# Reading a minibinder's interface with ribonuclease Z

An arginine on a strand of Vulcanisaeta ribonuclease Z offers a binder two kinds of chemistry: a charged tip for polar partners and a long stem for packing. Around it lie hydrophobic side chains and an exposed strand edge, which a 76-residue minibinder meets with a strand of its own.

Target sequence: MLIRITFLGTGAGMPGKDRYLPAILVEDGLRKILLDAGEGVQYRLFEIGVSPLKITHIFITHLHGDHVFGLPGLLATMAMLGRKEDLVISGPSGIVNFVKSSMEIVGDPPFHVRIYEIEPSIGIKDVINEENFSLQCTLAKHTVPDCAYSLNWRTYVGRFNPERAKELGVPITLWKRLHMGETVVLNDGRVIKPEDVVEIRSSGLVKVVYTGDTAPADSVVEISRGAQVLIHDSTFSMIEDGNLIWNQGHSRSVDAARVAKEAGVERLVLTHISNRYSDPELLAAEASEVFPNVIAARDLMSLMITS

Starting binder: SEVEREINGEKDDVRQKLLISRHIYRTLGIDPKDVKFVTQYGHDPSKPRIFLLHLRDGRKIRARLHPNIRVELLSE

A model of the two together, with the target as the first chain:
Amino acid sequence: MLIRITFLGTGAGMPGKDRYLPAILVEDGLRKILLDAGEGVQYRLFEIGVSPLKITHIFITHLHGDHVFGLPGLLATMAMLGRKEDLVISGPSGIVNFVKSSMEIVGDPPFHVRIYEIEPSIGIKDVINEENFSLQCTLAKHTVPDCAYSLNWRTYVGRFNPERAKELGVPITLWKRLHMGETVVLNDGRVIKPEDVVEIRSSGLVKVVYTGDTAPADSVVEISRGAQVLIHDSTFSMIEDGNLIWNQGHSRSVDAARVAKEAGVERLVLTHISNRYSDPELLAAEASEVFPNVIAARDLMSLMITS
Amino acid sequence: SEVEREINGEKDDVRQKLLISRHIYRTLGIDPKDVKFVTQYGHDPSKPRIFLLHLRDGRKIRARLHPNIRVELLSE
Repeated sequence: MLIRITFLGTGAGMPGKDRYLPAILVEDGLRKILLDAGEGVQYRLFEIGVSPLKITHIFITHLHGDHVFGLPGLLATMAMLGRKEDLVISGPSGIVNFVKSSMEIVGDPPFHVRIYEIEPSIGIKDVINEENFSLQCTLAKHTVPDCAYSLNWRTYVGRFNPERAKELGVPITLWKRLHMGETVVLNDGRVIKPEDVVEIRSSGLVKVVYTGDTAPADSVVEISRGAQVLIHDSTFSMIEDGNLIWNQGHSRSVDAARVAKEAGVERLVLTHISNRYSDPELLAAEASEVFPNVIAARDLMSLMITS
Repeated sequence: SEVEREINGEKDDVRQKLLISRHIYRTLGIDPKDVKFVTQYGHDPSKPRIFLLHLRDGRKIRARLHPNIRVELLSE
């Protein structure tokens, strides 16, 4: 399974020359998932050659403008392009009203929108459960309700069992289709499912956590435990006063690193970076003293997770 | 080249990226099972792009992919 994460916007508060407002594209071969929708997100999608029609899911962390003001334009573009496929949106309380208000201006879309409106709380909530993919959330520590999201994929390493296929009378010509997950119908009318002939030798989870905006928080540590990638708020440098930054619901580079270390994540990606930092590698260098496997996100950078 | 035509002719975004990754691994002599993460800098295929391969043993391999799909090892 290949999961690609493309950072469309890595900035904070207001757009900058080099940093768009928060938006992240996650692709798993079946889904194109947008995490937050900062202003200009659709222009970034066009820049990387991704049609807005291809977006299947949009997960909004919180209702601050830098995370949502690209959504109305994106929805309008989908409608103008004649989208027919369902769109899934998840977000905190208020997301339904935000989408409705946006669509009143641009008209009703010709496609169905399924909205999962969440009241985030301490503890991990299940939000979406699809085949081989699930979405969970917890309450981040911010000035408004903020969903820290865990994106979870189940990966399988399955071994085809030729002895069982022979016992069931499955023609060899159908073995590849079954191994690839396709149900087949035999000439005698029997239905053979992949689970009848494929032994699961191992399964793994791929877990990507995106915090939205947050001060360091125990709830974020808990949802992040064992994640392959943690994408964490790192608005400020370690030189800033922690208490002042935390009261604003944000983190410093070293705060994000401490969360990553405590959660035992494999990789930390710093995002939501203040425009005051011309070189985001400053923040990565600071964080690396606490948690070495860290990178500072840049606009249009991508990360691929191989499993 | 045959590999270049296969990559450029692939219209599925995910499959094309898999083909690019396999090409990089094969050129560099890297077993795909040893790769944990790949970081890509640059998105425009008409320009050189930088790939940082994070191996499960902790090594980091940096390579440049040229528009003609030539792979240039930058560091190990």

All structures and binding effects described here come from computation, and none has been measured. Each mutant is made from the template, the best design up to that point, and compared with it.

## The binder's first strand and the loop beyond

The first mutant combines Q40K and H43Y. Binder Gln40 pairs backbone to backbone with target Ser302, while His43, in the following loop, rests against target Glu47, Ile48 and Leu300. The binder bearing both is predicted to stick less well than the template. No reliable bound arrangement emerges, so neither substitution can be singled out.

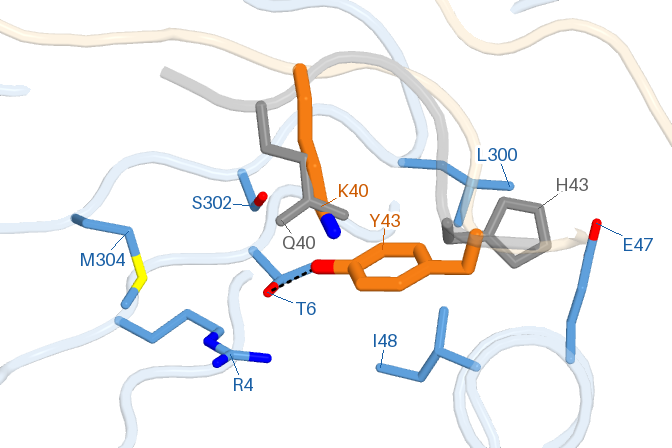
H43Y and Q40K, with old side chains in gray and new ones in orange, near target Glu47, Ile48, Leu300 and Ser302 in blue. Each close-up shows one of several predicted models, with close polar atoms joined by dashes; only those that persist from model to model count as bonds in the text.

K36H and T39S alter two strand residues that lie against target Glu266 and Met301, respectively. For this pair, predicted binding is lower. The mutant's placement is uncertain, leaving the cause open.

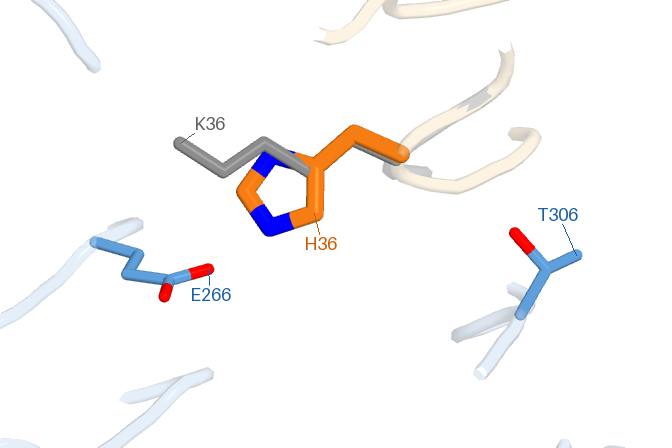
K36H laid onto the earlier design's pose, beside target Glu266 and Thr306.

## The second helix

V14Y replaces a valine on the binder's second helix that touches target Gly29. Under this substitution, computed affinity rises sharply, and the mutant becomes the template. Tyr14 hydrogen-bonds to the backbone of target Leu2 and spreads across Glu27, Asp28 and Gly29. The ring probably covers surface that valine cannot reach, with the hydrogen bond helping to hold it there.

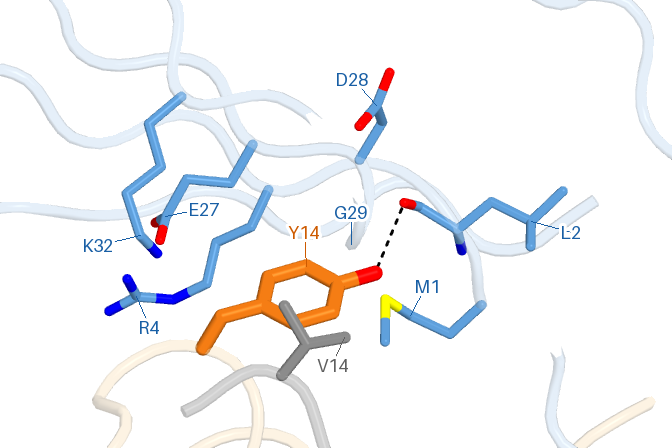
V14Y among target Leu2, Glu27, Asp28 and Gly29.

## Both ends of the first strand

H43E changes the binder's loop histidine, which in this template hydrogen-bonds to target Glu47 and leans on Leu300. After H43E, the binder is expected to show a large loss in affinity. The glutamate forms a salt bridge with target Arg4 and touches Ile48, but the Glu47 bond disappears, as does one between binder Thr39 and target Arg267. A new salt bridge apparently need not repay the contacts it displaces.

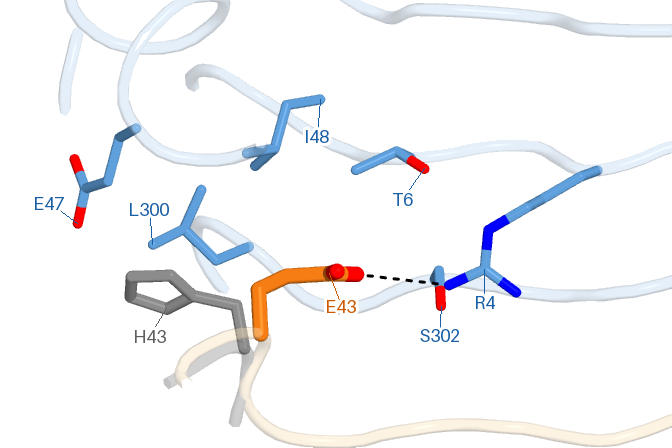
H43E with target Arg4, Glu47, Ile48 and Leu300.

K36Y removes a lysine that now forms a salt bridge with target Glu266 and backbone hydrogen bonds with Thr306. This mutant is predicted to stick far worse than the template. It cannot be placed with confidence, so the loss of a positive charge near Glu266 is only a plausible cause.

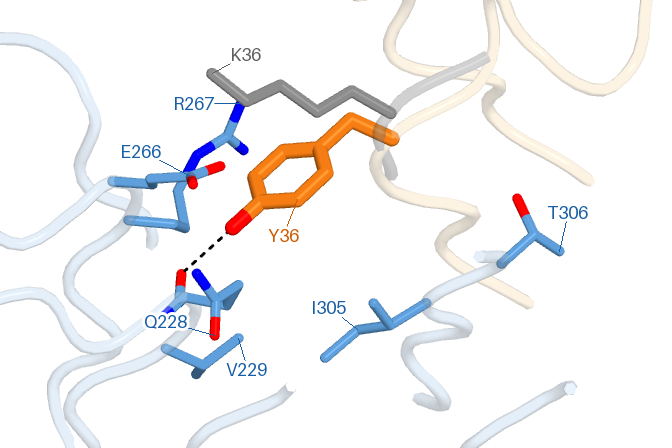
K36Y near target Glu266, Arg267 and Thr306.

K33A and H43G come together. Binder Lys33 sits in a loop with no lasting target contact, whereas His43 engages target Glu47 and Leu300. For this mutant, modelled binding is much lower. Gly43 only grazes the target, Ala33 stays out of contact, and new salt bridges from the binder's helix fail to compensate. Losing histidine is the likelier cause, although the substitutions are not separated.

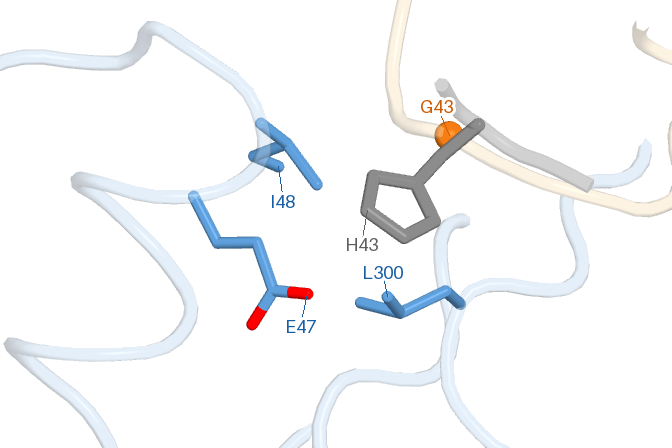
H43G opposite target Glu47, Ile48 and Leu300.

H43F puts a nonpolar ring in place of the histidine bonded to target Glu47. Predicted affinity goes down. Phe43 settles against target Ile48 without that bond, and binder Thr39 again loses its bond to target Arg267. Together, the position 43 mutants suggest that histidine suits this patch by combining a compact ring with hydrogen bonding.

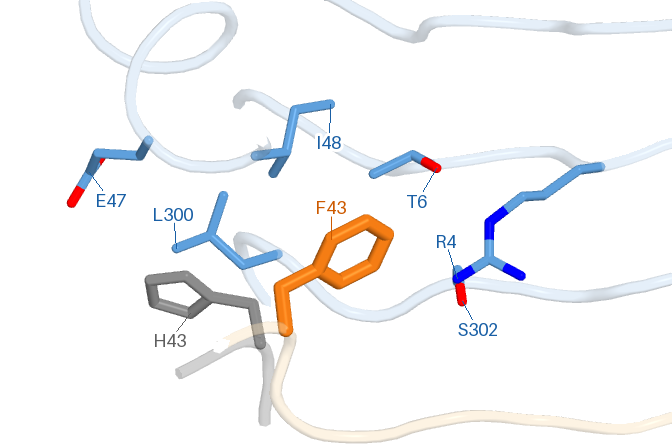
H43F beside target Glu47, Ile48 and Leu300.

## Aromatic contacts on helix and strand

Y14M and F37L exchange two binder rings for aliphatic side chains. Tyr14 bonds to target Leu2 and covers Glu27 through Gly29, while Phe37 nestles among target Gln228, Val229, Glu266, Arg267, Leu303 and Ile305. The mutant is expected to lose affinity relative to the template. Met14 still touches target Leu2, Arg4 and Glu27 but lacks the hydrogen bond, and Leu37 reaches only Arg267, Leu303 and Ile305. Either change could account for the loss.

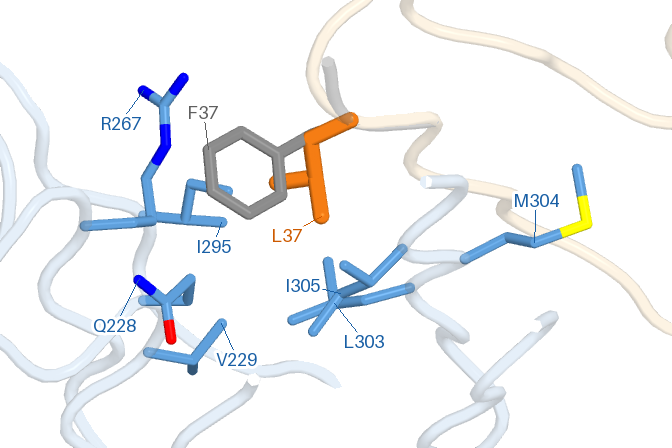
F37L among target Val229, Arg267, Leu303 and Ile305.

## Around the target's arginines

D13P and H54E act on separate patches. Binder Asp13, on the helix, forms a salt bridge with target Arg4 but lies near the similarly charged Glu27. His54, on the binder's second strand, hydrogen-bonds to target Arg267. The binder bearing both substitutions is predicted to stick better, and it becomes the template.

Pro13 contacts target Gly49 and Val50 and bonds to Arg4 through its backbone, while Glu54 forms a salt bridge with target Arg267. Added packing, less repulsion at position 13 and the new charge pair may all contribute, but their shares are unknown.

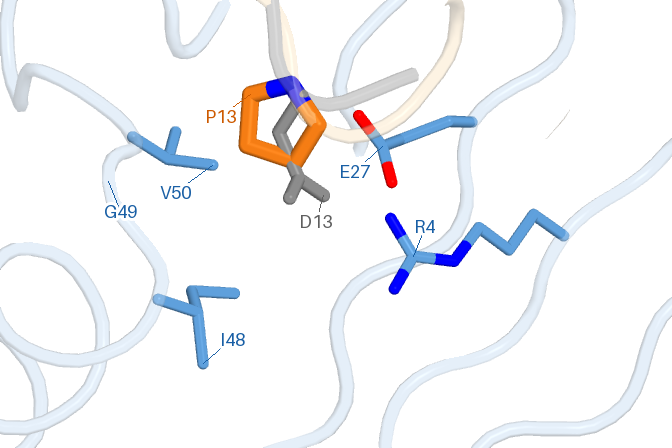
D13P with target Arg4, Glu27, Gly49 and Val50.

T39Y enlarges a strand residue that rests on target Met301. For this substitution, predicted binding is about steady, and the template stays. Tyr39 hydrogen-bonds to target Arg267 and touches Ile295 and Leu303, apparently trading one set of contacts for another of similar worth.

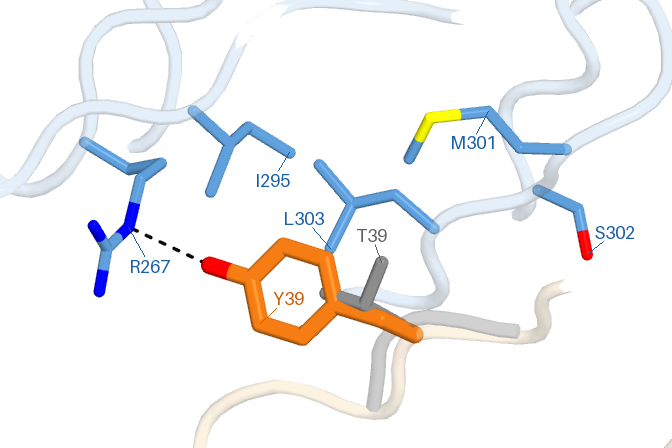
T39Y near target Arg267, Ile295, Met301 and Leu303.

F37R introduces a charge where the binder's phenylalanine meets target Val229, Glu266, Arg267, Leu303 and Ile305. Under F37R, computed affinity falls steeply. No dependable pose is available, but an arginine would plausibly fit poorly among hydrophobic side chains and beside another arginine.

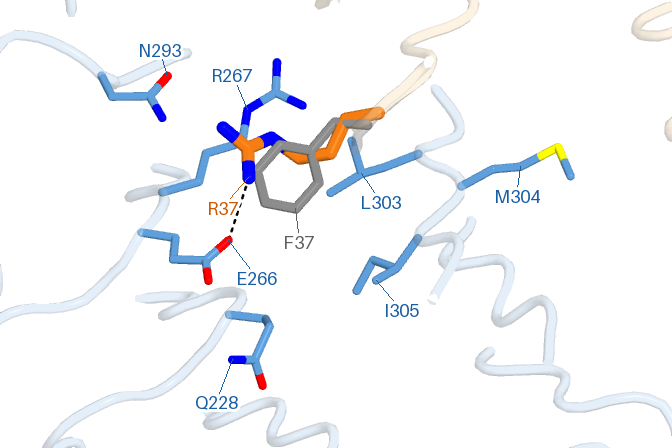
F37R with target Glu266, Arg267, Leu303 and Ile305.

P13T replaces the proline that touches target Gly49 and Val50 and bonds to Arg4. The mutant is expected to show rough parity with the template, which keeps proline. Thr13 preserves those contacts and adds a hydrogen bond to target Glu27. Either small, uncharged residue seems to serve, with no evident benefit from the extra bond.

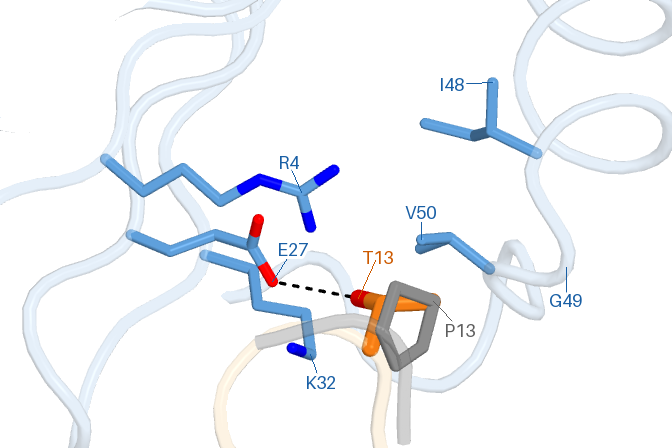
P13T beside target Arg4, Glu27, Gly49 and Val50.

## The approaches to strand and helix

V35R alters a loop residue whose backbone hydrogen-bonds to target Thr306. The binder bearing it is predicted to stick far worse than the template. Arg35 keeps that bond and adds packing against Thr306, so the local contacts do not explain the result. Farther away, binder Asp12 loses its salt bridge to target Lys32 and binder Tyr14 loses contact with target Arg4, which may reflect a shift in how the binder sits.

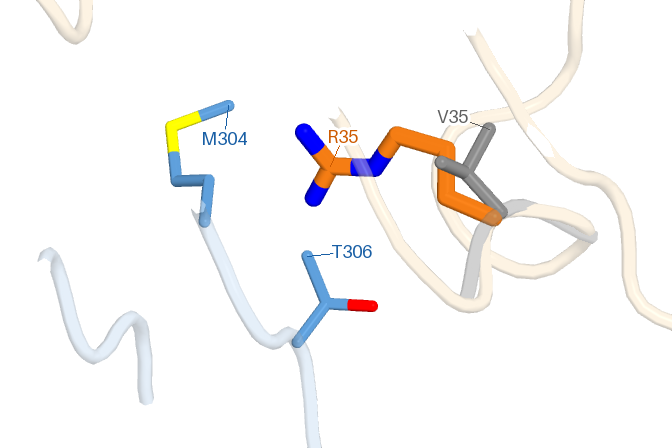
V35R alongside target Met304 and Thr306.

D12W replaces that loop aspartate, which pairs with target Lys32 while lying near Glu27. For D12W, modelled binding is much lower. Trp12 finds no stable partner, and binder Pro13 loses contact with target Gly49. The salt bridge seems worth more than relief from the nearby negative charge.

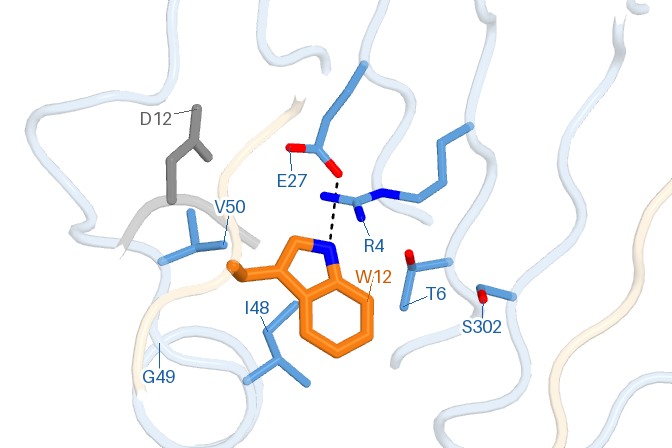
D12W with target Arg4, Glu27, Gly49 and Val50.

K36D reverses the charge of a lysine that, in this template, holds target Thr306 through backbone hydrogen bonds. Predicted affinity drops sharply. Asp36 retains those bonds but brings its negative charge close to target Glu266. Repulsion is a likely contributor, and a preference for positive charge here would also fit the tyrosine and histidine mutants.

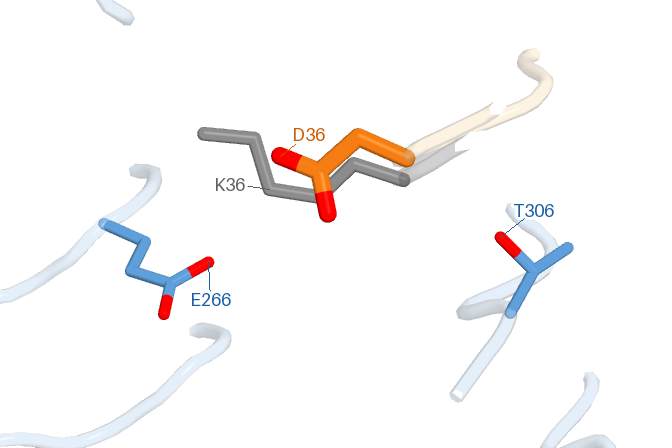
K36D near target Glu266 and Thr306.

## The helix face opposite Arg4

K17A shortens a helix lysine that hydrogen-bonds to target Ser302 and lies against the positively charged Arg4. After K17A, the binder is expected to gain affinity, and the substitution is kept. Ala17 still touches target Arg4. Removing the repulsion probably outweighs giving up the hydrogen bond.

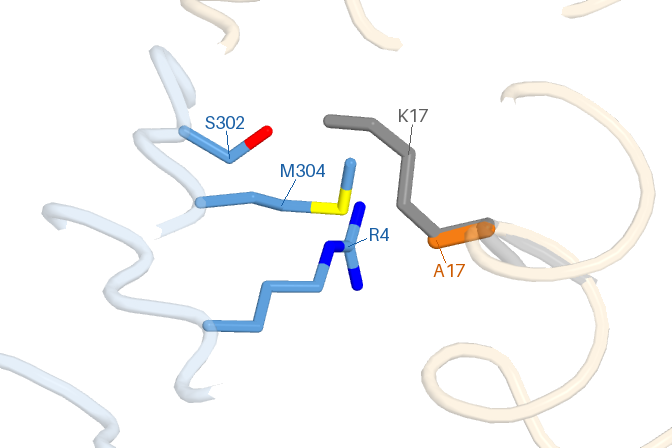
K17A opposite target Arg4, Ser302 and Met304.

## The interface as a whole

The best design carries D13P, V14Y, K17A and H54E, and is predicted to bind far better than the start.

Final binder: SEVEREINGEKDPYRQALLISRHIYRTLGIDPKDVKFVTQYGHDPSKPRIFLLELRDGRKIRARLHPNIRVELLSE

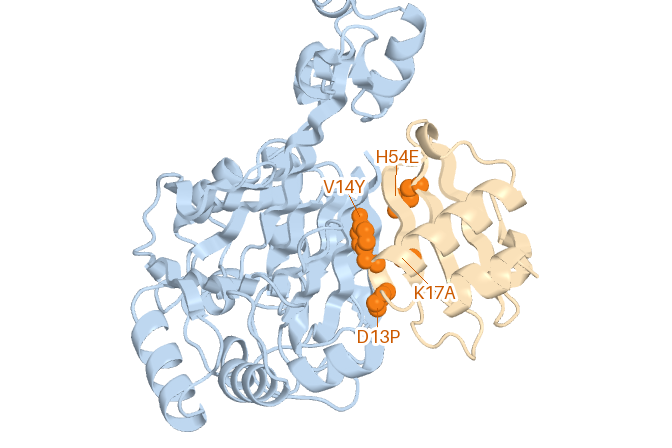
The final complex, with the target in pale blue, the binder in pale orange and side chains that differ from the start as orange spheres.

The predictions favor a binder whose residues 36, 38 and 40 pair through their backbones with target Thr306, Met304 and Ser302. Around that strand, they favor phenylalanine at 37 against target Leu303 and Ile305, lysine at 36 near Glu266, valine at 35, and histidine at 43 to meet Glu47. Binder position 39 accepts threonine or tyrosine. Glutamate at 54 complements target Arg267, though it is never assessed alone.

On the helix side, the predictions favor tyrosine at 14, reaching the backbone of target Leu2, and aspartate at 12, paired with target Lys32. Small, uncharged residues suit binder positions 13 and 17. Changes to avoid include a positive charge at 17 or 37, a negative charge at 36, bulky replacements at 12, 35 or 36, and any substitution at 43 that gives up the bond to target Glu47.